Editing a minibinder against a TetR family regulator

The target is a TetR family transcriptional regulator from Nocardiopsis.

Target sequence: MTAELSPPPERPTERLPEPDDLGRLLALRSARALADGADAEAGGGAPGPLPRRADLVLGAIVRRHVRHCAEQTARRRPHGTAAAPAPRPGGDRGRELTAALGRYRERVRTVIAQGLAEGSLGVPGAPAGLPARAAAAGASRRVLAVLDSACNWLGSPGAPPEHVLAEVYVDLVVRRLLAPPAGLRRPAP

Starting minibinder: MTKKEAEKALKKAQKKYKQFQKEAKKLIENNASPKSIREFIEEEVEFLKEYNKVEYEYLALEE

This is the structural model for those sequences.
């Protein structure tokens, strides 16, 4: 499975991939890069304590996501140095893409769950008695939905610089969308 | 709140979120300024806090 993710840039010139084939490979590499980046911020792929408070880890994941969008958008520009990505992969690569995205979502969910447990993140409006896993799952869906728009904005001529947009998303996600309840002190890990 | 009332609220929130998505597309097509984009994202996030509340209330009634 992972052999096709090897980063060597060279491809045989005699048979270039179809545009759909290249897009499928790039989308899969992109999803795996996001998942690997989230794992790195969370201290690696293994379960265990986060290396920092969960709100800080989530902020780092958000910054990586926005930077990744900026890198993808640069590859789409039609100026001779970047190729436009092709549509989403199907078939076996579609299943691999779904799995890579699932890994990314699960890591985001577990970071949020830790933030809920330690009090550095919250889910405003979650009913009492909702299991923490379900609260974290809903929150991760909302965070990822908000982040999906970042690639669209970075493709716009009016978009802020990537680092400015990244900090906007960090503030809105970590400090607004997942704000812990007002007045509560965060427990030490 | 009844399950039917919570379901109706969730569907209303889902429809409003689709309106946010349509507005985002218009802003992109119109080359909106960085300030306009930041203000829109802030509005979207504030709405998504309400979306989360409505969704969690619905999920709590599903058990």
């Amino acid at each position: 499975m992972t052999a096709e993710l090897s980063p060597p840039p060279e491809r045989p010139t005699e048979r270039l991939p179809e545009p759909d084939d290249l897009g499928r490979l790039l989308a899969l590499r992109s999803a795996r890069a996001l998942a690997d980046g989230a794992d790195a911020e969370a201290g690696g792929g293994a379960p265990g304590p986060l290396p920092r408070r969960a709100d800080l880890v989530l902020g780092a994941i958000v910054r990586r996501h926005v930077r990744h969008c900026a890198e993808q958008t640069a590859r789409r520009r039609p100026h001779g140095t970047a190729a436009a990505p092709a549509p989403r992969p199907g078939g076996d690569r579609g299943r691999e893409l779904t799995a890579a995205l699932g890994r990314y979502r699960e890591r985001v969910r577990t970071v949020i769950a830790q933030g809920l447990a330690e009090g550095s993140l919250g889910v405003p409006g979650a009913p009492a008695g909702l299991p923490a896993r379900a609260a974290a799952a809903g929150a991760s869906r909302r965070v990822l939905a908000v982040l999906d728009s970042a690639c669209n904005w970075l493709g716009s001529p009016g978009a802020p610089p990537e680092h400015v947009l990244a900090e906007v998303y960090v503030d809105l996600v970590v400090r607004r969308l997942l704000a812990p309840p007002a007045g509560l002190r965060r427990p030490a890990p | 709140m009844t399950k039917k009332e919570a379901e109706k609220a969730l569907k209303k929130a889902q429809k409003k979120y689709k309106q946010f998505q349509k507005e985002a597309k218009k802003l992109i097509e119109n080359n909106a300024s960085p300030k306009s984009i930041r203000e829109f994202i802030e509005e979207e996030v504030e709405f998504l806090k309400e979306y989360n509340k409505v969704e969690y209330e619905y999920l709590a009634l599903e058990e």

Every structure and binding outcome here is a computer prediction, not a measurement.

The first mutant is N31G/I37M/L48N. The binder's loop residue N31 rests on target P157, while on its second helix I37 touches target W153 and P160, and L48 touches target V146. Predicted affinity increases, and this becomes the current lead. G31 gives up the loop contact, M37 additionally reaches target L165, and N48 stays on V146 while hydrogen bonding to target R142. A polar amide plausibly suits that arginine better than leucine does, but the edits arrive together, so we cannot credit any one.

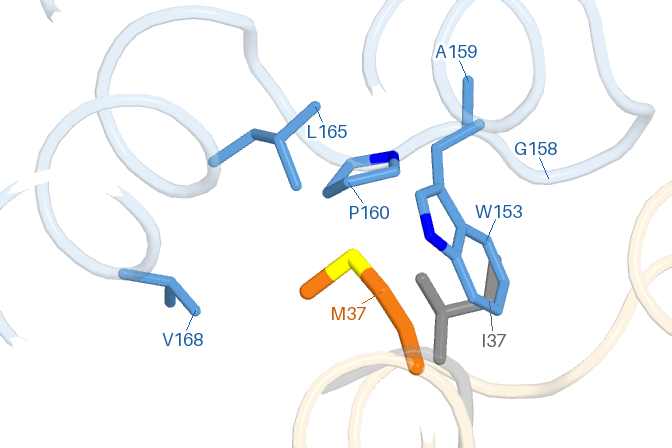
I37M near target W153, P160 and L165, with the old side chain gray, the new one orange and target residues blue. Only one of the repeated predictions is pictured each time, with dashes for its possible hydrogen bonds; the text goes by what most predictions agree on, which may be fewer bonds.

Next comes I28Y/M37L/R38S. Binder I28, on the first helix, lies against target N152 and W153, and M37 against W153, P160 and L165. Binder R38 touches target V168 and L172 and forms a salt bridge with D171. Computed binding goes down sharply, so we keep the current lead. The mutant cannot be placed reliably on the target. Crowding near W153 or loss of the salt bridge could be responsible.

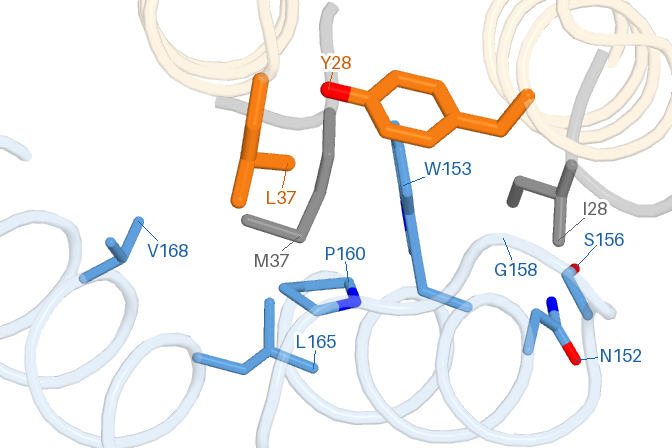
I28Y and M37L, with target N152, W153, P160 and L165.

Now take M37I alone, which puts isoleucine back where the methionine meets target W153, P160 and L165. The edit is predicted to be beneficial and is carried forward. I37 no longer reaches L165, but binder A24 and L27 settle onto target W153, and binder P34 onto P160. The shorter, branched side chain seems to let both helices close around the tryptophan. The first mutant's gain therefore probably came from N31G, L48N or both.

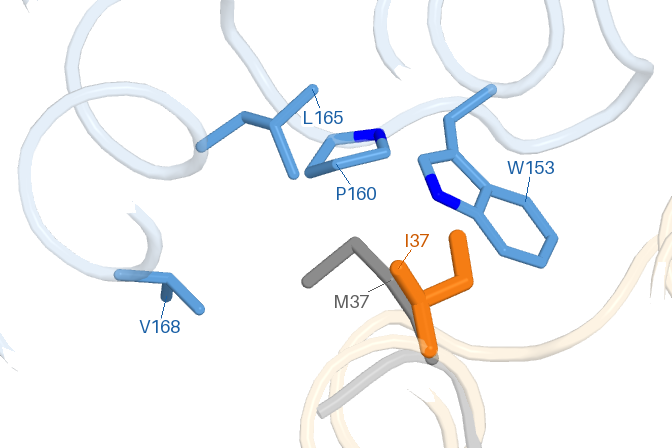
M37I beside target W153, P160 and L165.

K53R changes a second-helix lysine that touches G125 in a target loop. This is predicted to be neutral, and the lysine stays. Arginine makes the same contact with the same charge, so its larger head group apparently has little to add.

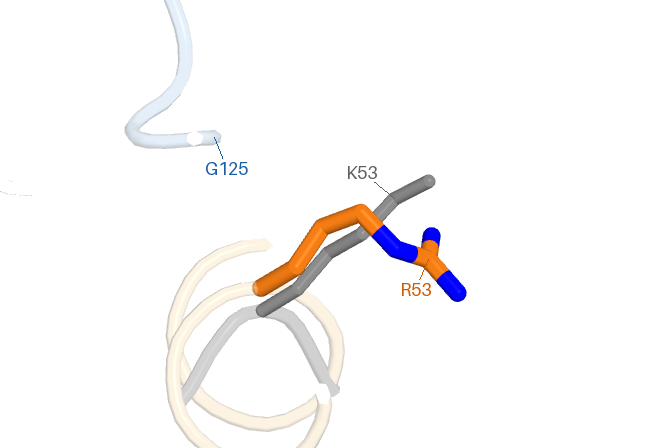
K53R next to target G125.

Consider K11Y/F40W/E55K. Binder K11, on the first helix, has no lasting target contact. On the second, F40 leans on target W153, and E55 forms salt bridges with target R141 and R142. Predicted affinity decreases greatly, and the edits are dropped. There is no dependable bound structure to inspect. A lysine facing those arginines should be repelled, and a tryptophan might crowd W153, but neither edit is tested alone.

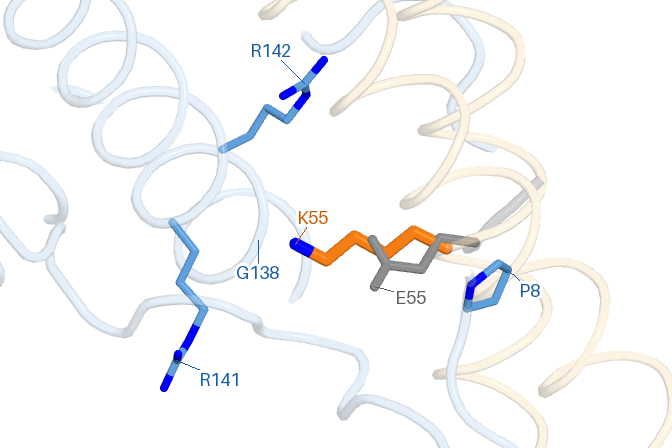
E55K with target R141 and R142.

A60K/E62L/E63Q takes us to the binder's C-terminal end, where none of the old residues holds a steady contact with the target. Computed binding goes up, and all three edits join the current lead. The new residues make no steady contact either, so the interface does not explain the gain.

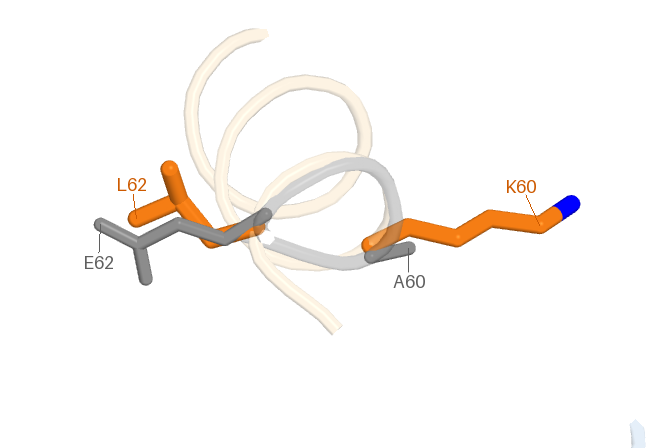
A60K and E62L, with no target residue close enough to draw.

In Q21E/P34R/V45P, the binder's first-helix Q21 only grazes target D148, and P34, at the start of the second helix, touches target P160. Binder V45, in the middle of that helix, sits among target V146, L172, R176 and L177. The combination is predicted to be severely damaging and is discarded. No trustworthy complex emerges. V45P is a natural suspect, since proline lacks the backbone hydrogen a helix needs, although the other edits may contribute.

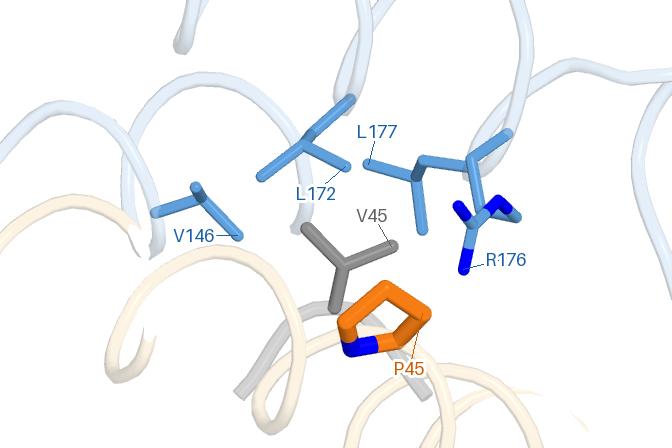
V45P, overlaid on the current lead's pose, among target V146, L172, R176 and L177.

What about Y56L? This tyrosine, late in the binder's second helix, spreads across target V123, A126, P127, L130 and A135, and hydrogen bonds to the backbone of A135. Predicted affinity is essentially unchanged, and we retain the tyrosine. Leucine holds on to A126, P127 and L130, while binder K60 picks up target P127 and the backbone of A128. A smaller hydrophobic group appears sufficient, perhaps with that lysine compensating.

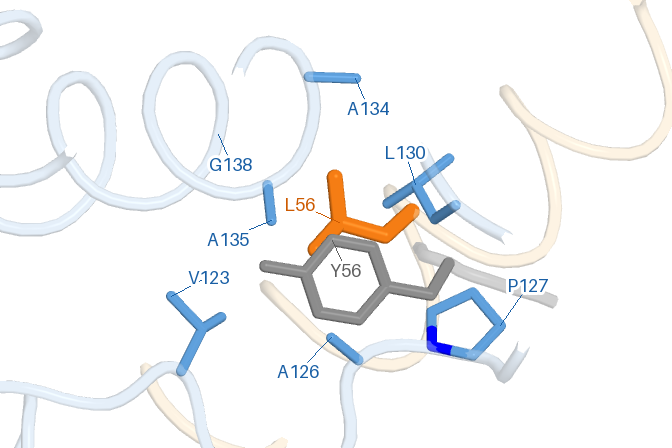
Y56L with target V123, A126, P127, L130 and A135.

Q21H returns to the first-helix glutamine that just brushes target D148. Predicted affinity increases, and H21 enters the current lead. The histidine also only brushes D148. It may be a better polar partner for the aspartate, but the contacts show no clear reason.

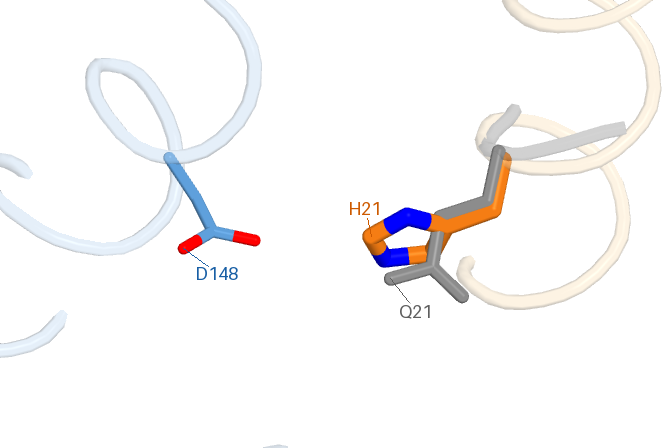
Q21H near target D148.

Then we have Q14K/I37M/E44Y. Binder Q14, on the first helix, has no stable partner on the target. Binder I37 touches target W153 and P160, and E44, midway along the second helix, lies on target V146. Computed binding goes down, so the current lead stands. K14 finds no steady partner, M37 keeps only W153, and Y44 extends to target L177. The whole binder shifts, and its A24 and L27 leave W153, which may account for the loss.

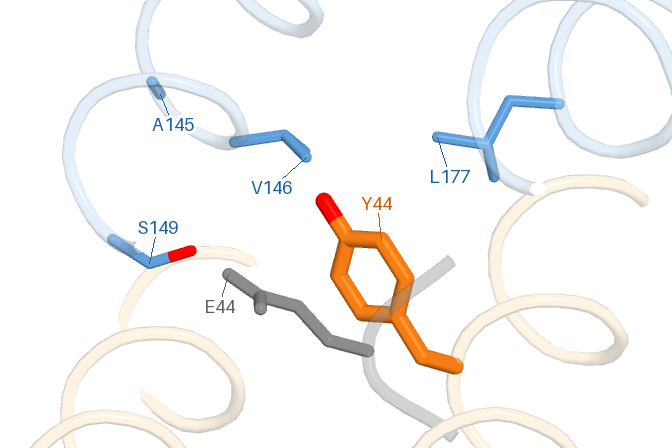
E44Y with target A145, V146, S149 and L177.

We now see I37M by itself, replacing the isoleucine that sits on target W153 and P160. It is predicted to be deleterious, and isoleucine stays. Methionine again reaches target L165, but binder A24 loses W153 and binder P34 loses P160. This mirrors M37I, and suggests that a longer side chain can gain a contact while costing its neighbors more.

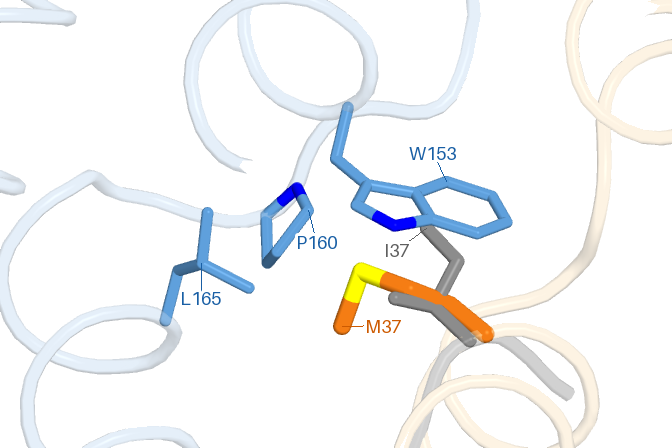
I37M beside target W153, P160 and L165.

E44Y by itself replaces the glutamate lying on target V146. Predicted affinity decreases, and the edit is set aside. Tyrosine touches V146 and L177, and the binder shifts again. Its A24 and L27 come off target W153, and its I28 comes off N152. The bulky ring probably makes room for itself by displacing the first helix from that patch.

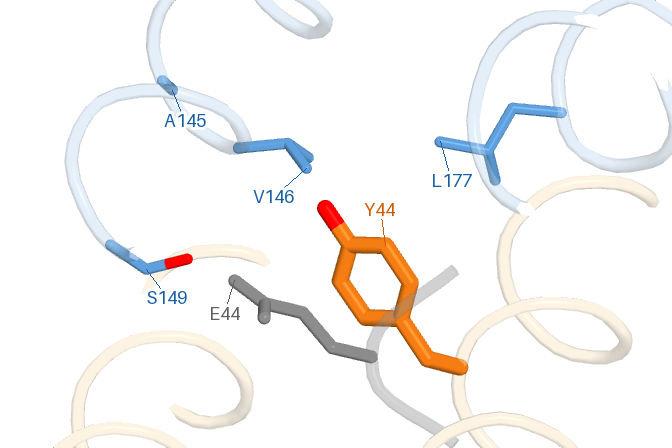
E44Y near target V146, S149 and L177.

Now consider A13L/H21Y/E42K. Binder A13, on the first helix, makes no persistent contact, H21 skims target D148, and the second-helix E42 rests on target L172. Computed binding goes down steeply, and none of these edits is kept. Neither L13 nor Y21 engages the target steadily. K42 still touches L172 but brings a positive charge close to target R176. Repulsion is plausible, though this mutant cannot separate it from the other changes.

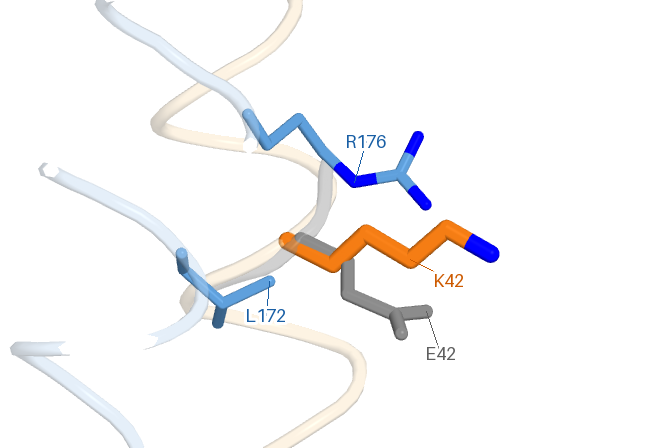
E42K with target L172 and R176.

H21Y alone changes just the histidine at the edge of target D148. It is predicted to be strongly deleterious, so histidine remains. Tyrosine instead grazes target T2, binder Y17 loses its packing against target A145, and binder E46 loses its salt bridge to target R176. The larger ring may disturb how the binder sits, although such faint contacts at position 21 hardly explain so large an effect. This edit could account for the previous mutant's loss, which leaves the cost of E42K unknown.

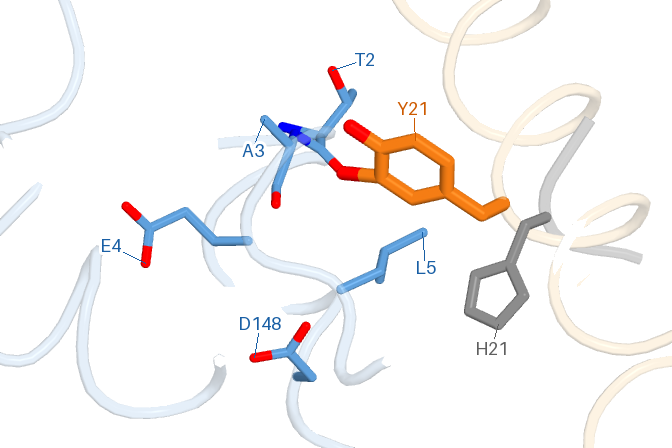
H21Y with target T2, A3, E4, L5 and D148.

N48G removes the second-helix side chain that hydrogen bonds to target R142 and lies against R142 and V146. Predicted affinity decreases by a wide margin, and we keep the asparagine. Glycine makes only glancing contact with target R142 and L177. The lost hydrogen bond and packing are likely causes, and glycine may also loosen the helix.

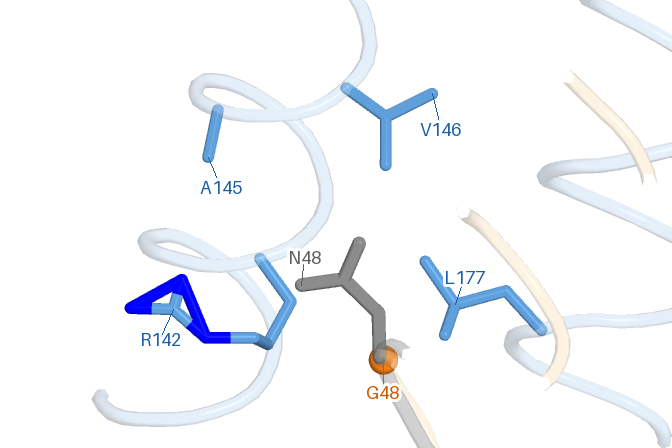
N48G among target R142, A145, V146 and L177.

The best design overall carries Q21H/N31G/L48N/A60K/E62L/E63Q. Its predicted binding is far better than that of the starting design, and its interface is modelled with confidence.

Final sequence: MTKKEAEKALKKAQKKYKQFHKEAKKLIENGASPKSIREFIEEEVEFNKEYNKVEYEYLKLLQ

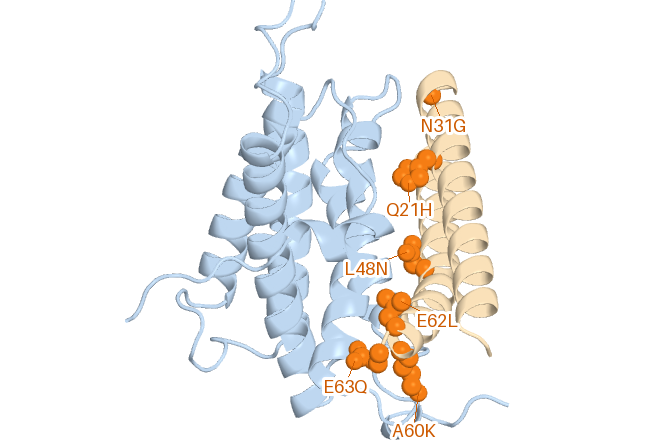
The whole final complex, with the target pale blue, the binder pale orange and side chains that differ from the start as orange spheres.

So what does this target want from a binder? The predictions favor a snug hydrophobic cradle for target W153, built from binder A24, L27, I28, I37 and F40, with isoleucine preferred over methionine at 37. Along the binder's second helix, the nonpolar I41 and V45 cover the patch formed by target V146, Y169, L172 and L177. Farther along, binder position 56 accepts either tyrosine or leucine against the target loop around P127.

Around that core, the favored designs match the target's charges. Binder N48 offers a hydrogen bond to target R142, the acidic E55 pairs with target R141 and R142, E46 pairs with target R176, and the basic R38 pairs with target D171. The predictions also favor histidine at binder position 21 and the combined C-terminal edits, for reasons the contacts leave open.

They argue against tyrosine at binder positions 21 and 44, and against glycine at 48. Proline in the middle of the second helix and lysines at 42 or 55, facing the target's arginines, also look risky, though that evidence comes only from combined edits. Above all, the predictions favor side chains that leave the packing around target W153 intact over larger ones that reach a new contact at its expense.